Scientist: The target is RNA 2',3'-cyclic phosphodiesterase from the TACK group: MSIRCFVSFDIEDPMVRTKVEFLQKELLLTHADLRLVNPKAIHLTLLFLGDVEEPLTKEICKVLRGRELASKKIRLEGLGLFPSASRPSVVWLGITYGTEELNAAADRVASLLKPFGFAPDERGFQAHVTIARVKSGRNRERLVEKVRELSKEPIGEVTTSPARLKKSILTPKGPVYETLCEAEQ

The starting nanobody, numbered sequentially like the target, is: QVQLQESGGGLVQTGGSLRLSCKASGRTFRYYTMAWSRQAPGKQREFVASIEWDDGSTYYSGSVKGRFTVSRDNAKETVYLQMNDLKPEDSAVYYCAATRGAFFAPYDAQYAYWGRGTQVTVSS

Modelled complex:
Amino acid sequence: MSIRCFVSFDIEDPMVRTKVEFLQKELLLTHADLRLVNPKAIHLTLLFLGDVEEPLTKEICKVLRGRELASKKIRLEGLGLFPSASRPSVVWLGITYGTEELNAAADRVASLLKPFGFAPDERGFQAHVTIARVKSGRNRERLVEKVRELSKEPIGEVTTSPARLKKSILTPKGPVYETLCEAEQ
Amino acid sequence: QVQLQESGGGLVQTGGSLRLSCKASGRTFRYYTMAWSRQAPGKQREFVASIEWDDGSTYYSGSVKGRFTVSRDNAKETVYLQMNDLKPEDSAVYYCAATRGAFFAPYDAQYAYWGRGTQVTVSS
């Protein structure tokens, strides 16, 4: 049985979660077609694995280790859009402090999981925290303008979890995440 | 994975022109929004201009709008900054930067990738 997996640093700070709720409420006022990420489930993805056979997840957990995968102190600041402002599909929080260490963590995970056949996105790693997905072009210009306005709001500094292997379960209310293991130091 | 190398800096007189280039190497340059920032001695780094990857939309700081033009050539994996009507206050180290998507921040943001910079000096 295959399960949808990724490796991430999780963000569990209550003050940051409250700030994300504020930002998401402001985004909803644009009346853009949005699916919000549950603030209790926000995270910084290091590598998407896609569909993984369940027994293989145990082998991945055995190799997921190293000092680069320990908790990170980061500053969340600014807002962004993927793939672009003209075609937004993801609204995300940026990282303005800690990016070098996050890049090193992503490289470590990619190196550790390469023998299992997992490869990084060819577009390159960029640390970010998704807070909403854009489901259509409805009110796209209003959305983009609001994102620019909200980018000036302070968000916060946080210490993440260590890197974790996550399982994604799609439900009618959106994805739910379960931690399969946490990287050893 | 993207490495950035600026060139084209130098000494120029007030009122003159200079064209900076930034050569990118690495994967899929066409997916990166490119930016120019500058830092004068004793000052904080400040945003100058940016150009979005997909539709080429440009953005300028107020101090350079109307005088500077940013452009890109995806086939050459290069971004340019044409600087006209240069003033002594434009003297700085100019940095090329890159990020995926569109990113907005309240001050000079940390882009995912930065070049080493090129010196521009405008004499009176």

Colleague: Every structure and binding effect we discuss is a computed prediction, not a measurement.

Scientist: The first round makes R100Y and G101T in the binder's CDR3. R100 lies against target R123 and hydrogen-bonds to G124 and Q126, while G101 grazes L81 through P83. Is this neutral for binding?

Colleague: No, it's predicted to be very detrimental, with no reliable pose. The loop may lack room for a ring or branched side chain here. The start remains our reference.

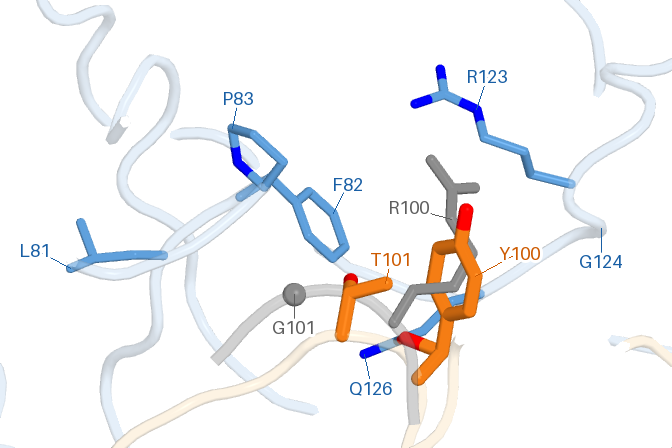
R100Y and G101T near target L81, F82, R123 and Q126, with old side chains gray, new ones orange and target residues blue. The close-ups each come from a single predicted structure, whose polar contacts are dashed; some don't hold up in repeat predictions, and the text doesn't count them.

Scientist: What would you expect from G101W, A102V and F104T? Binder A102 and F104 pair backbones with target L81 and L79, and F104 rests on helix residues V147 and R148.

Colleague: Probably much weaker binding, and no dependable placement. Added bulk might disrupt the pairing, and threonine would cover less of the helix.

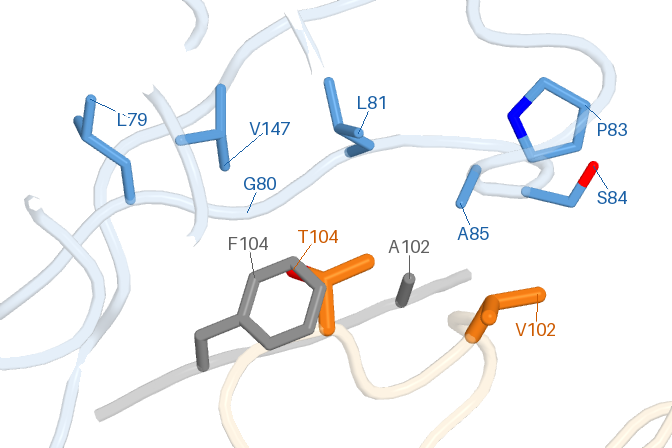
A102V and F104T near target L79, L81, A85 and V147.

Scientist: Do T99D and F103W sacrifice strength? Binder T99 hydrogen-bonds to target Q126, and F103 sits against G78, L79, W92 and G94.

Colleague: Yes, heavily, in the prediction. The pose is uncertain, so poor accommodation of either the charge or the larger ring is only a guess.

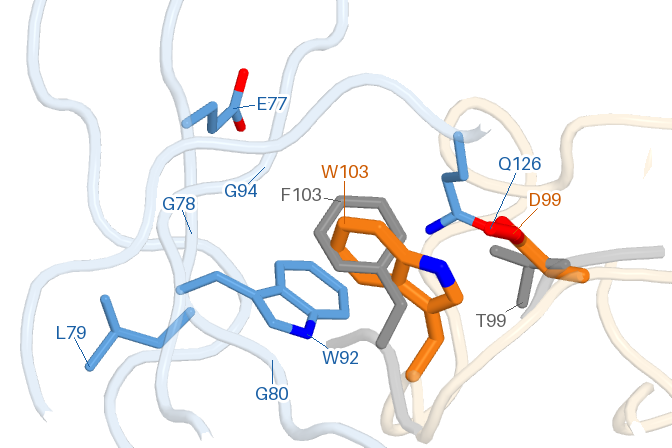
F103W and T99D near target L79, W92, G94 and Q126.

Scientist: Is A102G with P106E a downgrade? Binder A102 also touches target A85, and P106 leans on E77.

Colleague: Yes, a predicted downgrade, without a trustworthy pose. Both substitutions could loosen the loop, and glutamate might repel E77.

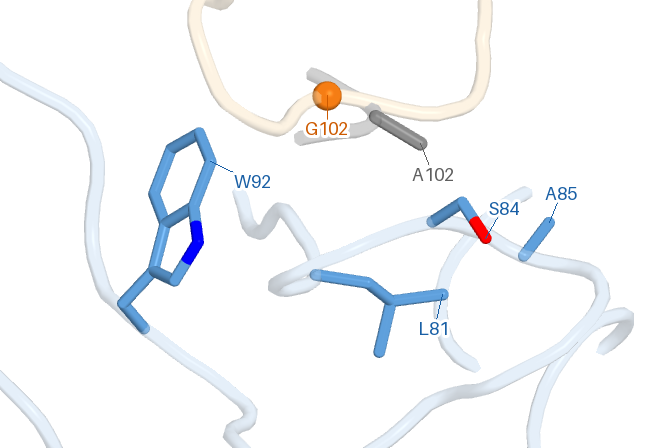
A102G near target L81, S84, A85 and W92.

Scientist: Are A102S and Q110F neutral? Binder A102 has those L81 and A85 contacts, while Q110 has no lasting partner.

Colleague: No, they're predicted to be beneficial, and become the reference. S102 keeps the L81 pairing, touches S84 and hydrogen-bonds to A85's backbone. F110 covers target W92, G94 and T96. The extra polar bond and the buried ring could both contribute.

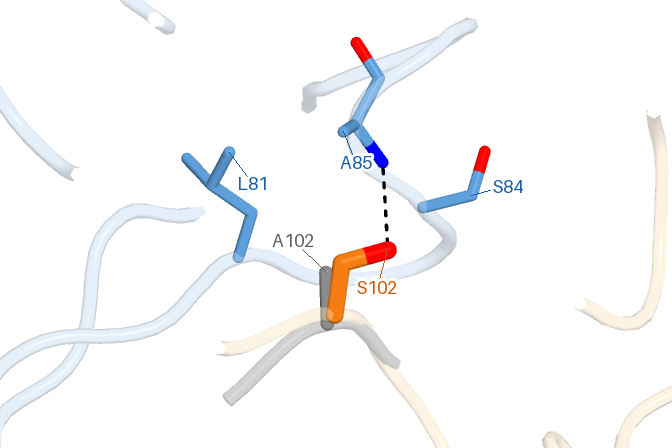
A102S near target L81, S84 and A85.

Scientist: What should E52N, R100L and A109Y do? Binder E52, in CDR2, brushes target S84, R100 holds G124 and Q126, and A109 touches T96.

Colleague: Probably weaken binding greatly. No convincing pose emerges, so the contacts can't identify a cause.

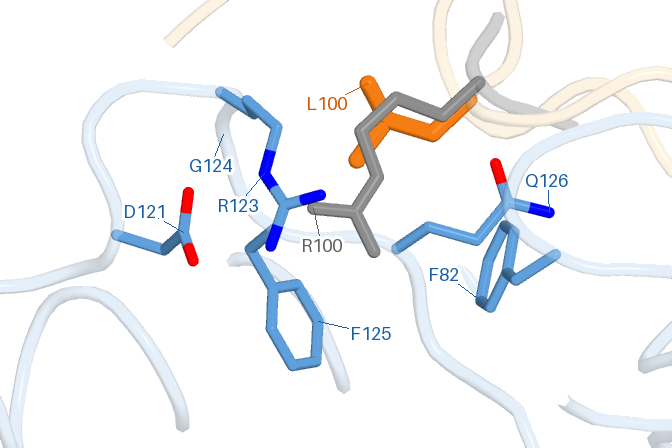
R100L near target F82, R123, G124 and Q126.

Scientist: Do D55E and S102P cost strength? Binder D55 only skims target S86, while S102 bonds to L81 and A85.

Colleague: Yes, the predicted loss is large and the placement unreliable. Proline has neither a backbone NH nor a hydroxyl, so it may undo those bonds, though D55E could matter too.

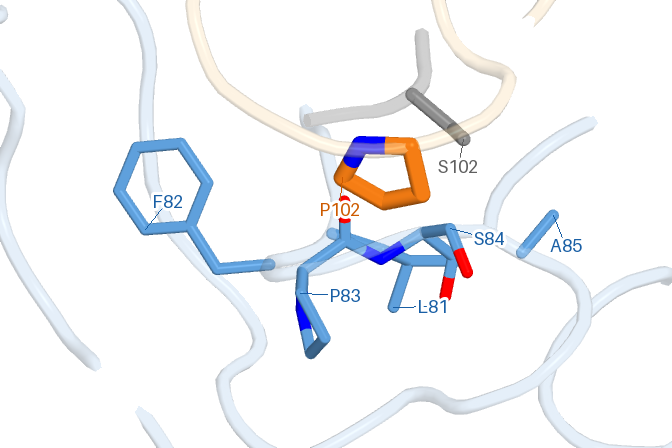
S102P laid onto the earlier design's pose, near target L81, S84 and A85.

Scientist: Should S102N with F104N count as a downgrade? Binder S102 bonds as before, and F104 now covers target V144, V147, R148 and S151.

Colleague: Yes, a severe predicted downgrade, with no settled pose. Like threonine earlier, asparagine at 104 seems a poor match for the helix's valines, but neither substitution appears alone.

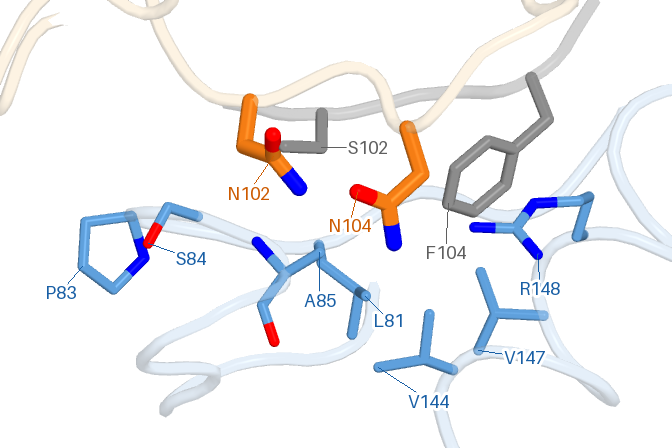
S102N and F104N near target L81, A85, V144 and V147.

Scientist: Are R100L and Y107K neutral? Binder R100 bonds to target G124 and sits by the like-charged R123. Y107 hydrogen-bonds to E77 and K152's backbone, and touches T96.

Colleague: No, they're predicted to be detrimental. L100 rests on F82, R123 and Q126 but loses the G124 bond. K107 forms a salt bridge with E77 but leaves T96 and K152. Better charge matching apparently doesn't repay the lost contacts.

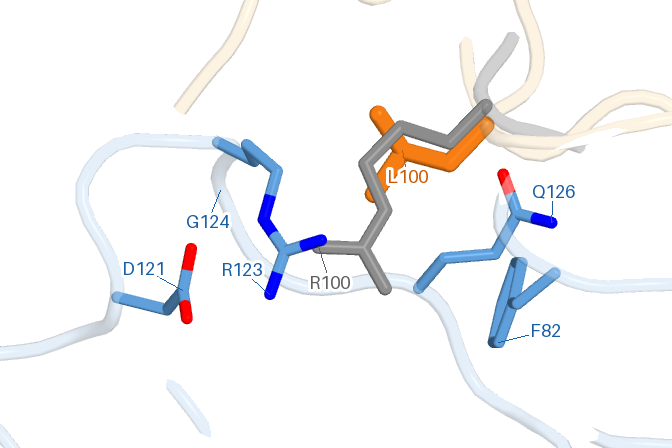
R100L near target F82, R123, G124 and Q126.

Scientist: What would F103Y and F104Y do? Binder F103 now rests on target W92, and F104 on the helix.

Colleague: Probably little to binding, so the reference stays. Y103 hydrogen-bonds to target E77's backbone and Y104 pairs backbones with L79, but binder Y107 loses its E77 bond and Y104 covers less helix. Gains and losses may cancel.

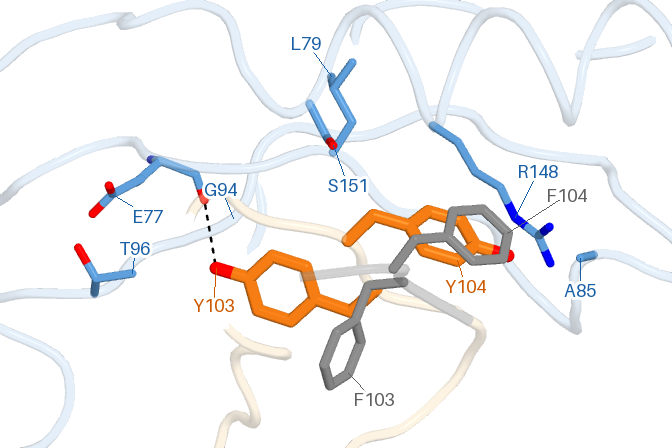
F104Y and F103Y near target E77, L79, G94 and R148.

Scientist: Do D54S and F104W sacrifice strength? Binder D54, in CDR2, hydrogen-bonds to target S84 and S86, and F104 spans V144, V147, R148 and S151.

Colleague: No, predicted strength improves greatly, and both carry forward. W104 keeps the helix contacts, reaches A85 and adds a backbone bond to S151. S54 merely brushes the serines, while binder Y31 moves from target R123 to P83, S84 and R87. The larger ring plausibly fills the space better, though D54S may help the shift.

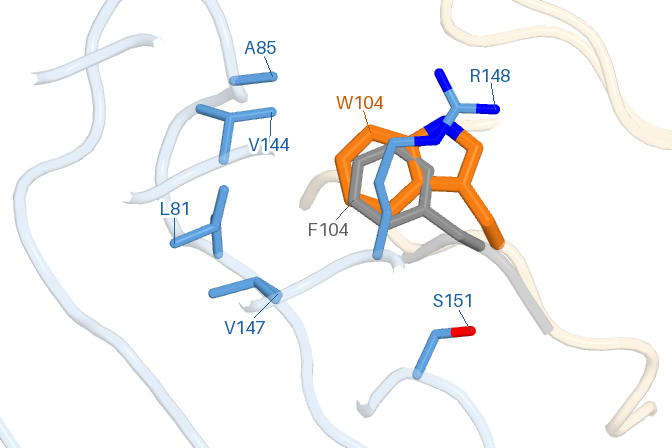
F104W near target A85, V144, V147, R148 and S151.

Scientist: Is W53P with Y59I and D108N a downgrade? Binder Y59 hydrogen-bonds to target K152, while W53 and D108 have no stable contacts here.

Colleague: No, a predicted upgrade, and our new reference. P53 grazes S84, I59 and N108 hold nothing steadily, and binder S54 settles against target A85. These contacts don't really explain the gain.

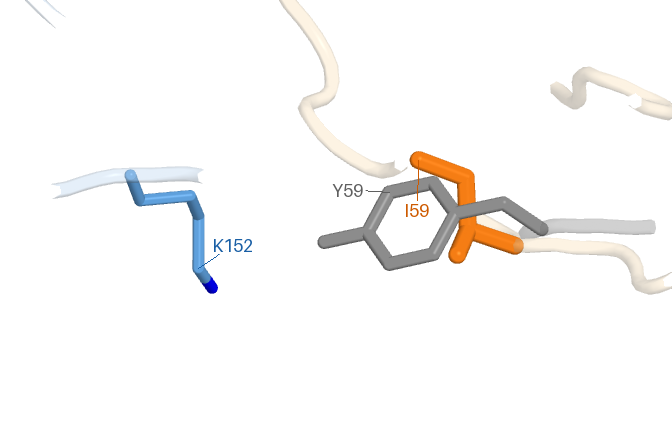
Y59I near target K152.

Scientist: Are Y107N and F110Q neutral? Binder Y107 spans target E77, T96 and K152, and F110 covers W92, G94, I95 and T96.

Colleague: No, they're predicted to be very detrimental. Both amides hydrogen-bond to I95's backbone, but N107 loses E77 and K152, and Q110 loses W92 and T96. These strands seem to reward broad ring contact over extra hydrogen bonds.

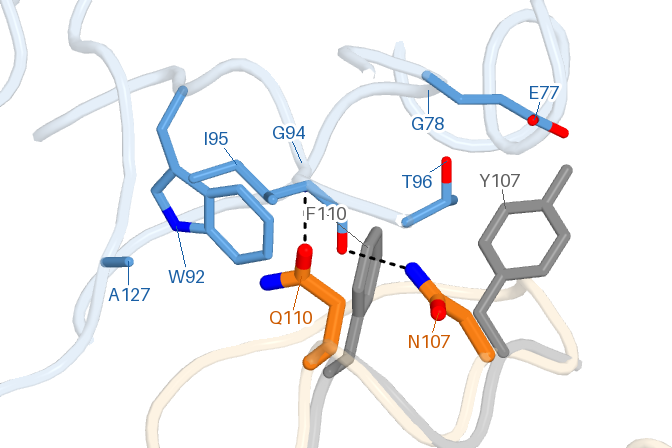
F110Q and Y107N near target E77, W92, I95 and T96.

Scientist: What do you expect of R100T and P106N? Binder R100 lies along target F82 and R123, and P106 touches K152.

Colleague: Probably far weaker binding, with no credible pose. Arginine's reach and proline's rigidity may both matter.

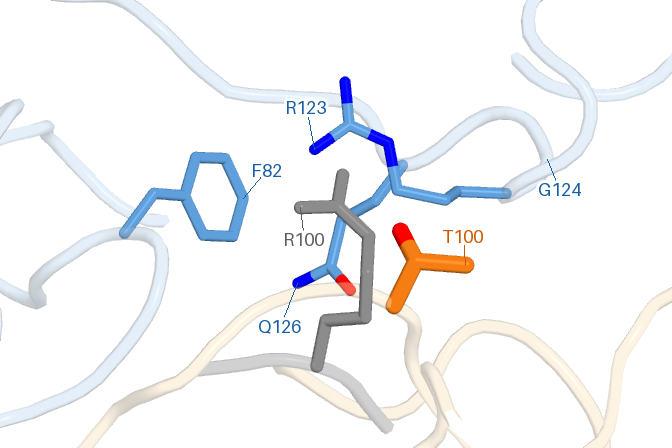
R100T near target F82, R123, G124 and Q126.

Scientist: Do Y107K and A109G give up strength? Binder Y107 still bonds to target E77 and K152, and both residues touch T96.

Colleague: Yes, a great deal, by prediction. K107 again forms the E77 salt bridge at the expense of its other contacts. G109 only skims T96, and binder F110 loses target I95. Reduced packing likely outweighs the charge pair.

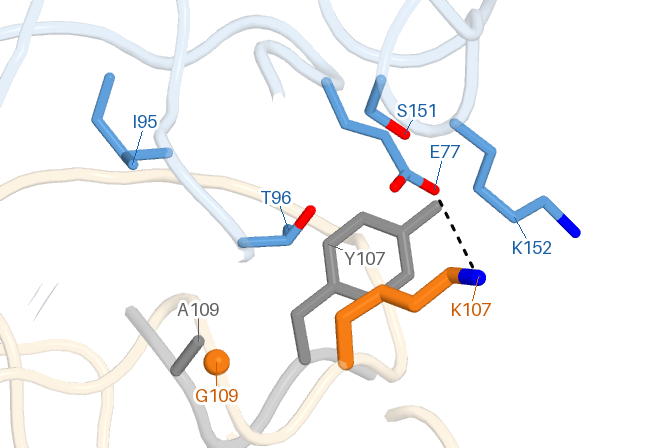
Y107K and A109G near target E77, I95, T96 and K152.

Scientist: Is Y31D with S102Y a downgrade? Binder Y31, in CDR1, touches target P83 and S84 and hydrogen-bonds to R87. S102 bonds to L81 and A85.

Colleague: Yes, a large predicted downgrade. D31 forms a salt bridge with R87 but leaves P83 and S84. Y102 keeps the L81 pairing and reaches V144, yet loses the A85 bond. Binder S54 and W104 also shed contacts, suggesting crowding.

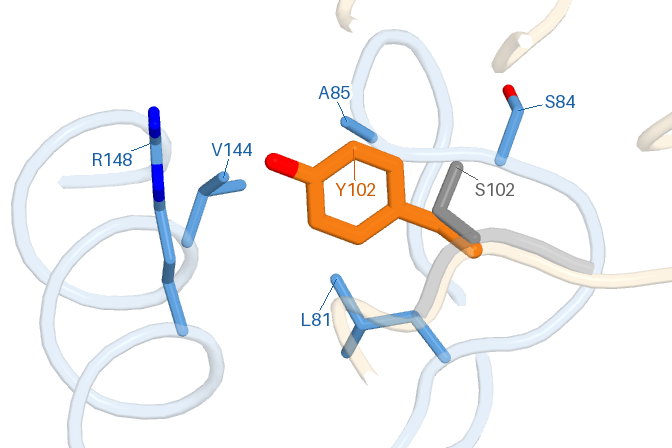
S102Y near target L81, S84, A85 and V144.

Scientist: Which design is best overall?

Colleague: The one carrying W53P, D54S, Y59I, A102S, F104W, D108N and Q110F. It has a confidently modelled interface and is predicted to bind far better than the start: QVQLQESGGGLVQTGGSLRLSCKASGRTFRYYTMAWSRQAPGKQREFVASIEPSDGSTIYSGSVKGRFTVSRDNAKETVYLQMNDLKPEDSAVYYCAATRGSFWAPYNAFYAYWGRGTQVTVSS

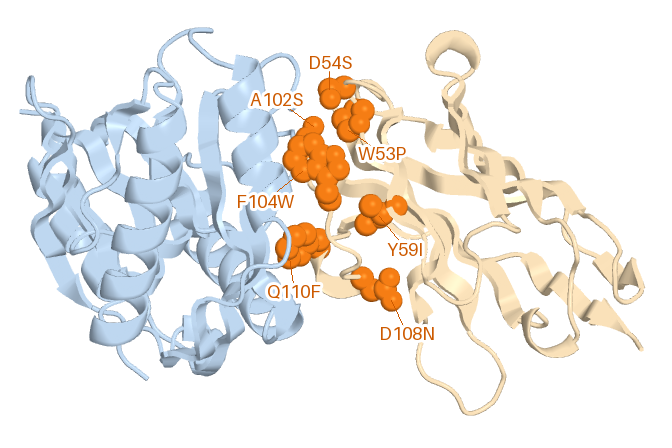
The final complex, target pale blue and binder pale orange, with side chains that differ from the start as orange spheres.

Scientist: What does this target want from a binder?

Colleague: The predictions favor aromatic side chains along CDR3: tryptophan at 104 against the target's V144, V147 and R148, phenylalanine at 103 and 110 around W92, and tyrosine at 107 between E77 and K152. Position 102 suits a small serine that bonds to L81 and A85. Binder T99 and R100 hold target Q126, and Y31 holds the loop from P83 to R87.

They disfavor bulk at 101, proline or large residues at 102, small polar residues at 104, replacing R100 or P106, and trading a tyrosine's broad contact for a salt bridge. Since the substitutions always come in groups, each single-position preference remains an inference.